# Designing a minibinder against a bacterial killer protein

The target was a killer protein from bacteria, possibly one domain of a longer chain.

Target sequence: MIKCFHHKGLELFFTTGNKTGIKPHHAITLKTQLDAMHAAESIDDLNTPASWQLLQLTGDLSGFWSVNVSGNWRLIFRYIENHIELIDYLDYRLPKLQENAEHFISYPY

Starting binder, 63 residues: SYREEAERLFEELLRLLYATGASERAIIEMVLIKRLFERGVISPKTAIKMVKGLMKRVREAAQ

Predicted structure:
Amino acid sequence: MIKCFHHKGLELFFTTGNKTGIKPHHAITLKTQLDAMHAAESIDDLNTPASWQLLQLTGDLSGFWSVNVSGNWRLIFRYIENHIELIDYLDYRLPKLQENAEHFISYPY
Amino acid sequence: SYREEAERLFEELLRLLYATGASERAIIEMVLIKRLFERGVISPKTAIKMVKGLMKRVREAAQ
Repeated sequence: MIKCFHHKGLELFFTTGNKTGIKPHHAITLKTQLDAMHAAESIDDLNTPASWQLLQLTGDLSGFWSVNVSGNWRLIFRYIENHIELIDYLDYRLPKLQENAEHFISYPY
Repeated sequence: SYREEAERLFEELLRLLYATGASERAIIEMVLIKRLFERGVISPKTAIKMVKGLMKRVREAAQ
């Protein structure tokens, strides 16, 4: 069950269907993934379809997981006690060193 | 300051990721730590710890 979002535009989309805070061509995939997260009874419920490429993060981030939305776009979330929280929606494209982390950390949404 | 140190370490991590041909997981981890740091969810001291831990894991994987 989804408890909270880190991403305000994604939360608005999940709760109201308003697409202004997401990429519109991701809407069908995002709705499918968020509905599955809300209904999930275990993390394994998110391991299918294989195209979602469910990935557990490591180290200090080992409570976090990622699923592929499209291209370099991921949903990242914390999974704890059958709850999903801190859902974020981001593009992880590695920036050029001279263009560095500012492009990487800027979210137009 | 701890904030300035964290910012330098993110730059070092980015260079390391380019130099080693980093895995998708490592890139996603850096993005998440940076996002948590920028949003104030983690302190600069915590960000430093996480970035150093990630750099260690990236270096070990690149051996």

The site combined target strands bearing Phe64, Arg74, Ile76, Asp88 and Leu90 with loops around His6, Leu55 to Leu61, and Tyr92 to Gln98. The binder laid helix 2 across these strands and loops, with helix 1 against the target's Leu94 loop and helix 3 beside its Thr58 and Asp60. Every structure and binding outcome here was computed, not measured.

## 1. Mutations L14I/I28Y

L14I/I28Y made the modelled interaction far weaker than at the start. Ile28 in helix 2 had nestled against target Leu57, Arg74, Ile76 and Tyr92. Tyrosine reached Leu55 and hydrogen-bonded to Arg74 but left Leu57 and Ile76, while binder Glu24 lost its links to Arg74 and Tyr92. The ring may have fitted poorly, although residue 14 in helix 1 also abandoned the target's Leu94 loop for Phe104.

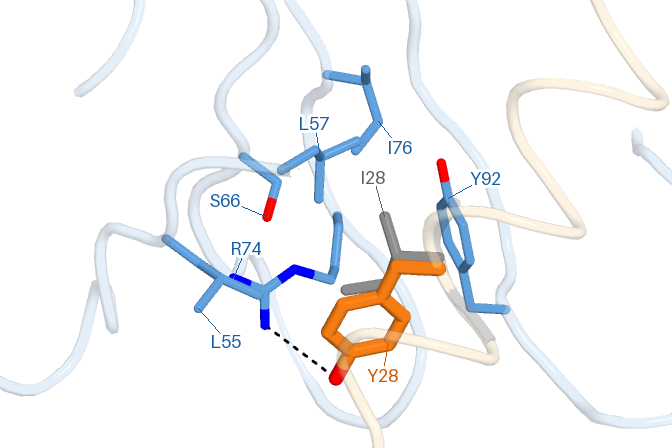
I28Y, with the old side chain gray, the new one orange, and target residues including Leu57, Arg74 and Tyr92 blue. The close-ups each come from a single predicted structure, whose polar contacts are dashed; a bond that most other predictions lack is treated as absent in the text.

## 2. Mutation K49R

K49R left the modelled interaction essentially unchanged. Lysine and arginine at this helix 3 position both formed a salt bridge with target Asp60, suggesting that either positive side chain served.

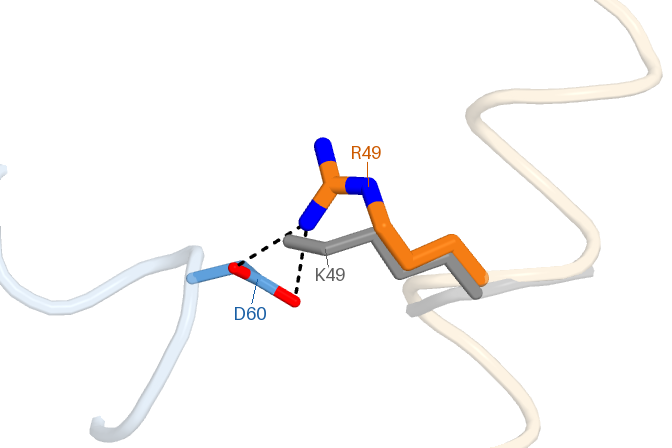
K49R beside target Asp60.

## 3. Mutation M30Y

With M30Y, the modelled interaction held steady. This helix 2 residue exchanged target Phe104 for Leu94 and Pro95, while binder Tyr18 lost part of its hold on that loop. Gains and losses may have cancelled.

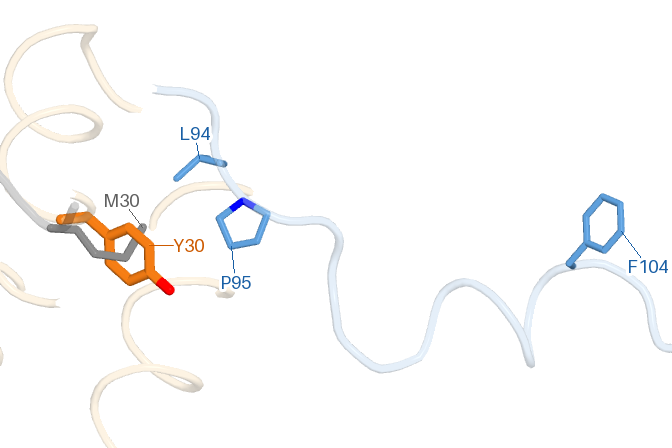
M30Y with target Leu94, Pro95 and Phe104.

## 4. Mutation R57K

R57K made no appreciable difference to the modelled interaction. Lysine, another long hydrogen-bond donor, preserved the bond from helix 3 to target Thr58.

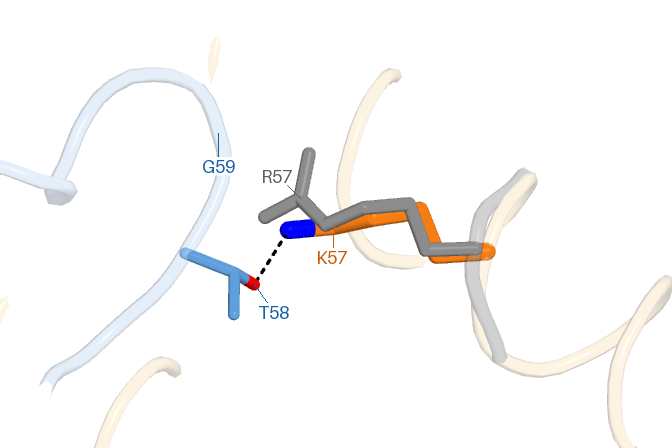
R57K near target Thr58 and Gly59.

## 5. Mutations L17I/Y18W

After L17I/Y18W in helix 1, the modelled interaction was about as strong as before. Both residues still touched target Leu94. Tryptophan also kept Leu97 and the hydrogen bond to the Pro95 backbone, so tyrosine's additional backbone bonds appeared dispensable.

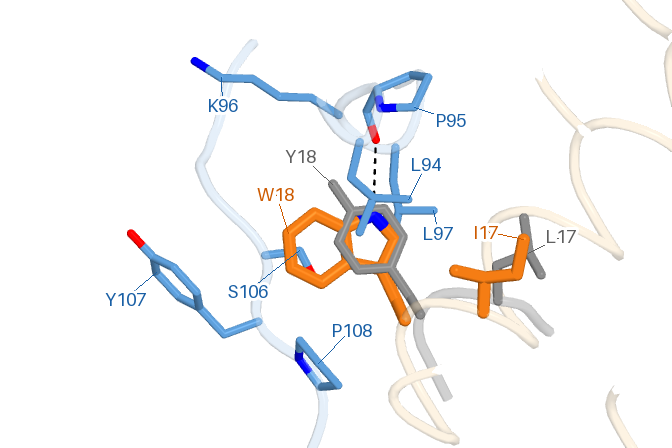
L17I/Y18W beside target Leu94, Pro95, Lys96 and Leu97.

## 6. Mutations E29Q/I33F

E29Q/I33F weakened the modelled interaction drastically. In helix 2, Glu29 had hydrogen-bonded to target Thr58, and both original residues had rested against Leu61. The mutant could not be placed reliably, leaving lost charge and added bulk as unresolved explanations.

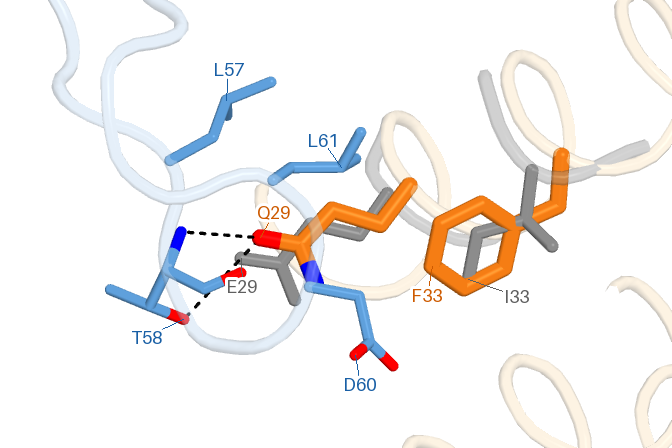
E29Q/I33F with target Leu57, Thr58, Asp60 and Leu61.

## 7. Mutations L36K/K49R

L36K/K49R kept the modelled interaction level. Leu36 in helix 2 had only grazed target His6, whereas lysine lay against Leu61 and Phe64. Binder Arg49 retained the Asp60 salt bridge. The added packing brought no evident benefit, and the start remained the running best.

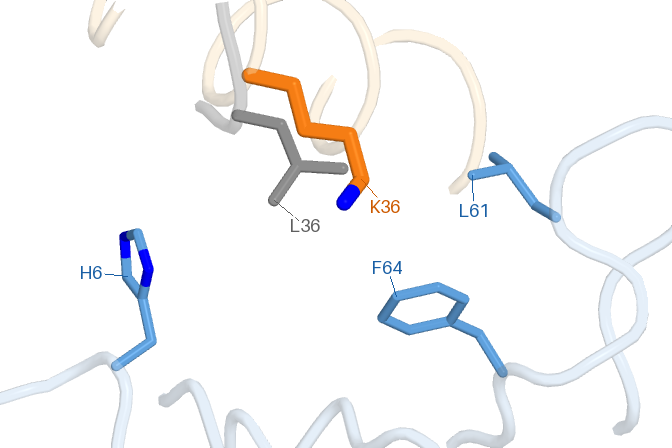
L36K among target His6, Leu61 and Phe64.

## 8. Mutation L36Y

L36Y strengthened the modelled interaction and became the running best. Where leucine had brushed target His6, tyrosine also lightly touched Phe64, Leu86 and Asp88. Binder Val41 gained contact with target His6, and binder Met50 with target Leu61, though some packing disappeared elsewhere. The ring may have helped by adjusting how the binder sat.

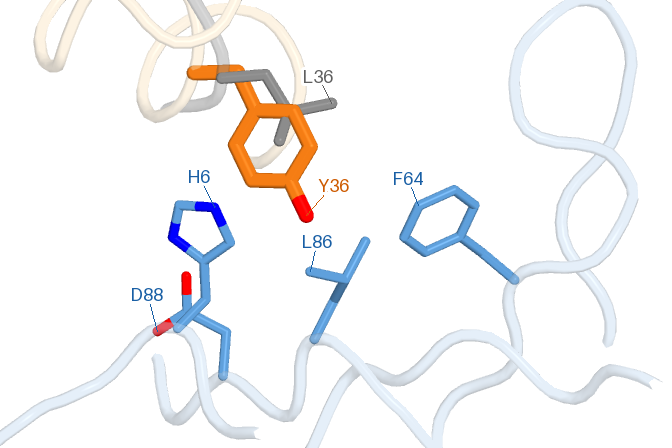
L36Y with target His6, Phe64, Leu86 and Asp88.

## 9. Mutations R35N/R57K

Adding R35N/R57K to the new running best gave a weaker modelled interaction. Arg35 in helix 2 had formed a salt bridge with target Asp88 and a hydrogen bond to the Tyr89 backbone. Short, neutral asparagine kept only the Leu90 contact. Binder Lys57 still bonded to Thr58 and had been harmless in design 4, making R35N the likelier cause.

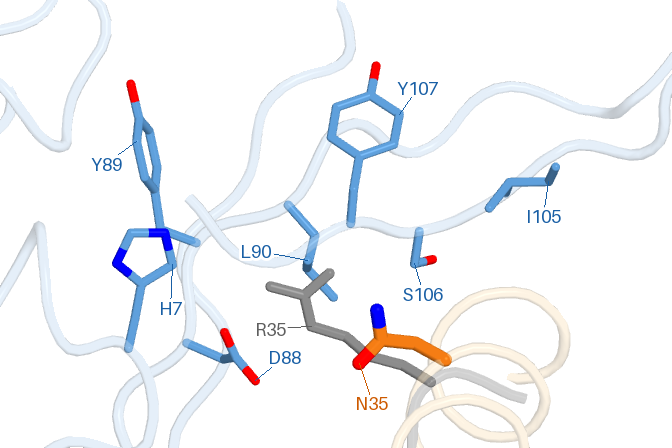
R35N near target Asp88, Tyr89 and Leu90.

## 10. Mutation K49R

K49R, now alongside binder Tyr36, again left the modelled interaction much the same. The salt bridge to target Asp60 persisted, and the running best kept its lysine.

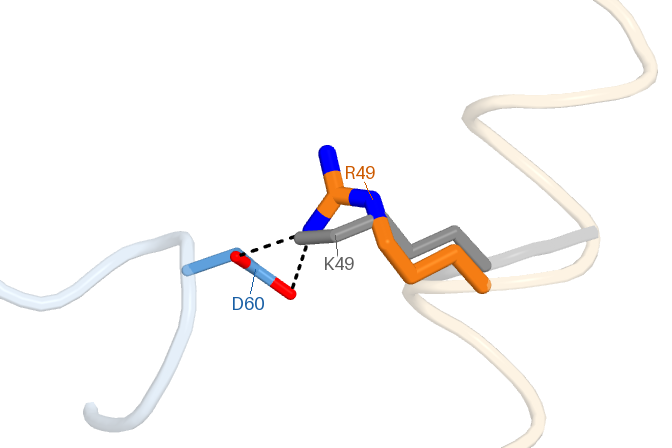
K49R and target Asp60.

## 11. Mutations E11S/L14V

E11S/L14V in helix 1 scarcely altered the modelled interaction. Residue 11 had no lasting target contact in either form. The smaller Val14 withdrew from target Leu94 and Pro95 and only skimmed Leu97, suggesting that close packing here was not essential.

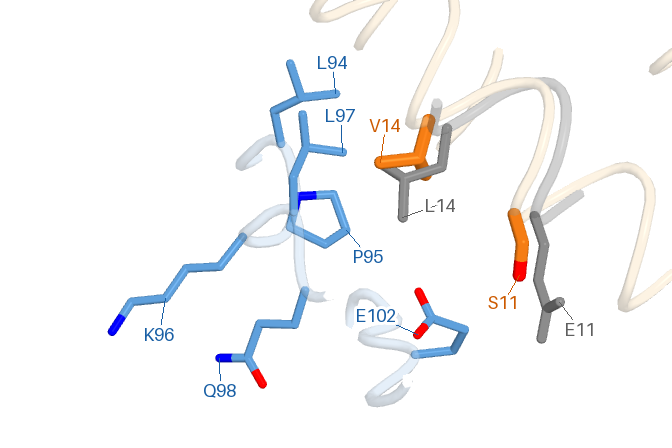
E11S/L14V with target Leu94, Pro95 and Leu97.

## 12. Mutations I28F/R57Y

With I28F/R57Y, the modelled interaction became far weaker. No dependable arrangement emerged to show what replaced binder Ile28's packing or Arg57's bond to target Thr58. A poorly fitting ring at 28 would agree with design 1, but neither design isolated that change.

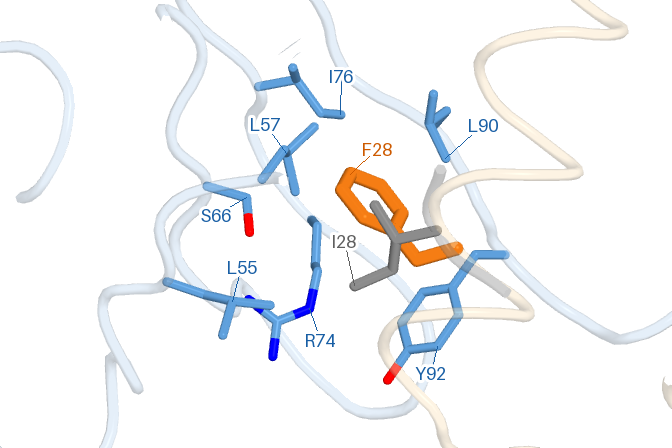
I28F among target Leu57, Arg74, Ile76 and Tyr92.

## 13. Mutations L17M/V31A

L17M/V31A produced a stronger modelled interaction, and both mutations were carried forward. Met17 touched target Leu94 more lightly than leucine had. In helix 2, Ala31 kept target Tyr92 but gave up Leu90 and Ile105, while binder Ile28 regained target Ile76. The smaller side chain perhaps let the helix settle closer, although neither mutation was tested alone.

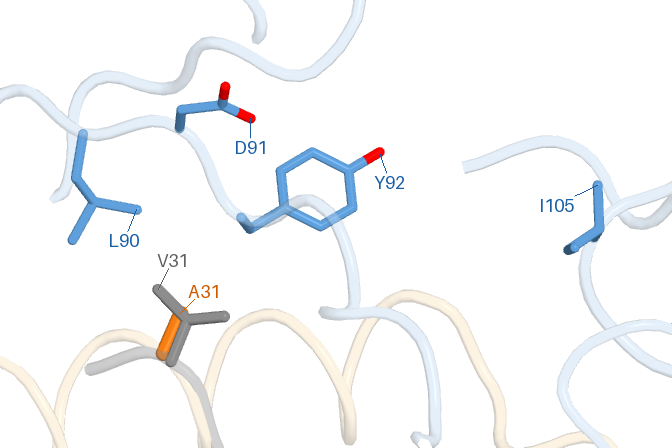
V31A beside target Leu90, Tyr92 and Ile105.

## 14. Mutations M30K/V41D

M30K/V41D made the modelled interaction stronger and joined the running best. Lys30 grazed target Pro95 as well as Leu94, and Asp41, in a binder loop, lay against target His6 as valine had. Binder Met17, Leu32 and Arg39 gained packing with target Leu94, Asp88 and His6, respectively, while binder Tyr36 lost a hydrogen bond to His6. Charged groups may suit these interface edges, but the contacts offered no clear explanation.

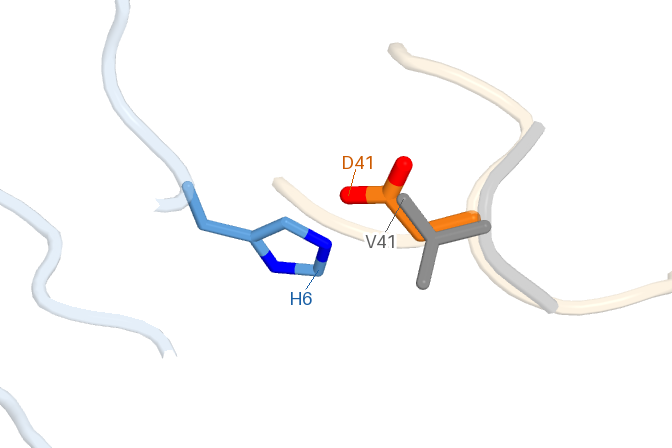
V41D next to target His6.

## 15. Mutations I28L/L32I

I28L/L32I left the modelled interaction much weaker. Along helix 2, residue 28 lost target Leu57, residue 32 lost Phe64 and Asp88, and binder Ile33 parted from target Leu61. Leucine and isoleucine have the same size but branch differently, so this surface probably demanded a particular shape as well as hydrophobicity.

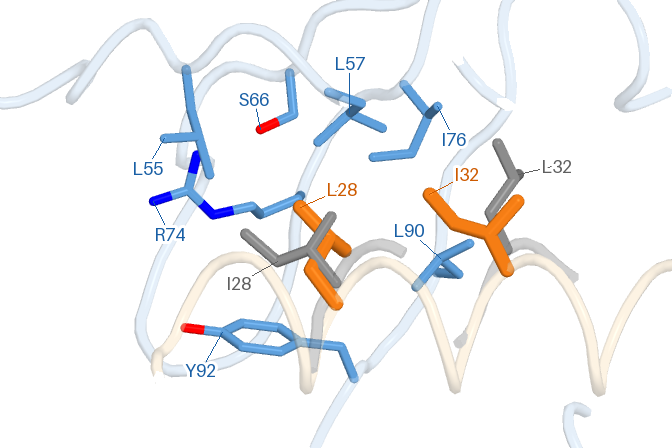
I28L/L32I with target Leu57, Arg74, Ile76 and Tyr92.

## 16. Mutations E29R/K30G

After E29R/K30G, the modelled interaction weakened sharply. Arg29 still hydrogen-bonded to target Thr58 but lost Leu57, and Gly30 made no lasting contact. The salt bridge between binder Lys49 and target Asp60 also vanished. Charge reversal may have disturbed the fit at this loop, and flexible glycine may have destabilized helix 2.

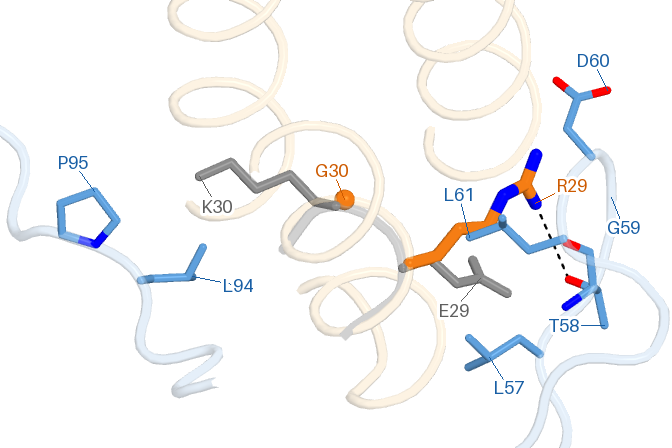
E29R/K30G with target Leu57, Thr58, Asp60, Leu61 and Leu94.

## 17. Mutations R35F/Y36K

R35F/Y36K resulted in a weaker modelled interaction. Phe35 touched target His7, Asp88 and Leu90 but could not reproduce arginine's salt bridge or backbone hydrogen bond. Lys36 bonded to target His6 and touched Phe64, while binder Arg39 and Asp41 each lost a link to His6. Losing Arg35 echoed design 9, though removing the favorable Tyr36 could also have mattered.

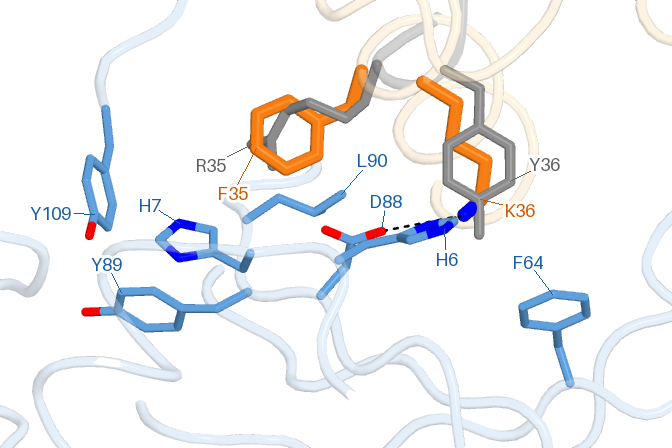
R35F/Y36K near target His6, His7, Phe64, Asp88 and Leu90.

## 18. Mutations A31V/L32Y

A31V/L32Y greatly weakened the modelled interaction. Both positions kept their target partners, but binder Arg39 lost its bond to the target's His6 backbone, and binder Asp41 its contact with that residue. Larger side chains may have propped the helix away from the surface, though the contacts alone did not explain so large a loss.

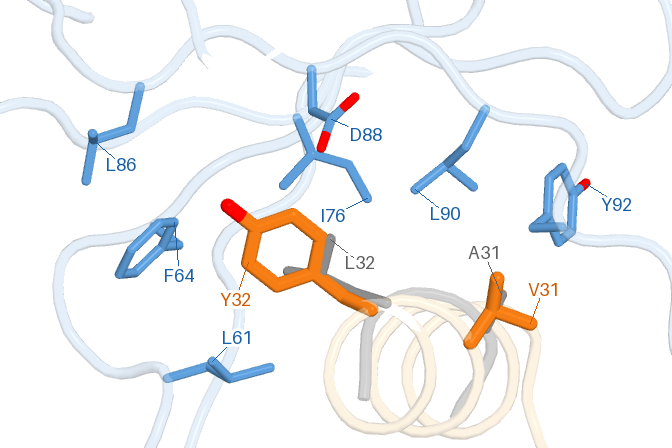
A31V/L32Y with target Leu61, Phe64, Ile76, Asp88 and Tyr92.

## The overall best

Design 14 was the overall best, carrying L17M/M30K/V31A/L36Y/V41D. Its modelled interaction was far stronger than the starting design's, and its interface was predicted with confidence.

Final sequence: SYREEAERLFEELLRLMYATGASERAIIEKALIKRYFERGDISPKTAIKMVKGLMKRVREAAQ

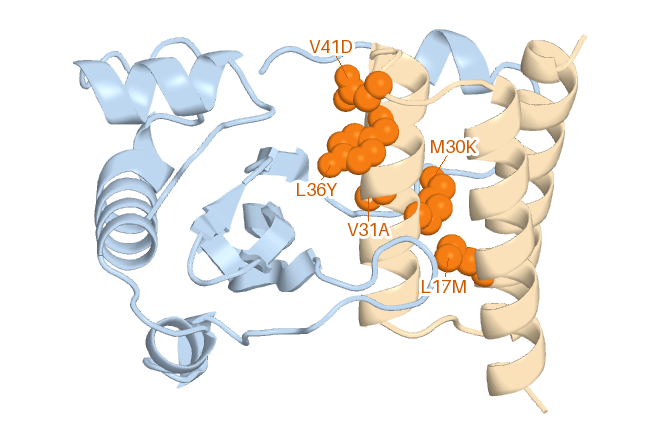
The final complex, with the target pale blue, the binder pale orange, and side chains that differ from the start as orange spheres.

## What this target wants from a binder

The predictions favored a closely fitted hydrophobic face on helix 2: Ile28 against target Leu57, Arg74, Ile76 and Tyr92, and Leu32 against target Leu61, Phe64 and Ile76. A small Ala31, introduced with Met17, suited this face.

Around that core, the favored designs kept polar anchors, pairing binder Glu24 with target Arg74, Glu29 with Thr58, and Arg35 and Arg39 with Asp88. Tyrosine was preferred at binder position 36, and Lys30 with Asp41 helped as a pair. The flanking helices were more tolerant, accepting lysine or arginine at 49 and 57, and tyrosine or tryptophan at 18.

The predictions disfavored designs with aromatic rings or altered branching at 28 and 32, or with replacements for Glu29 or Arg35. Those changes all came in pairs, so individual blame remained an inference, and partners such as Gly30 and Phe33 deserve caution too.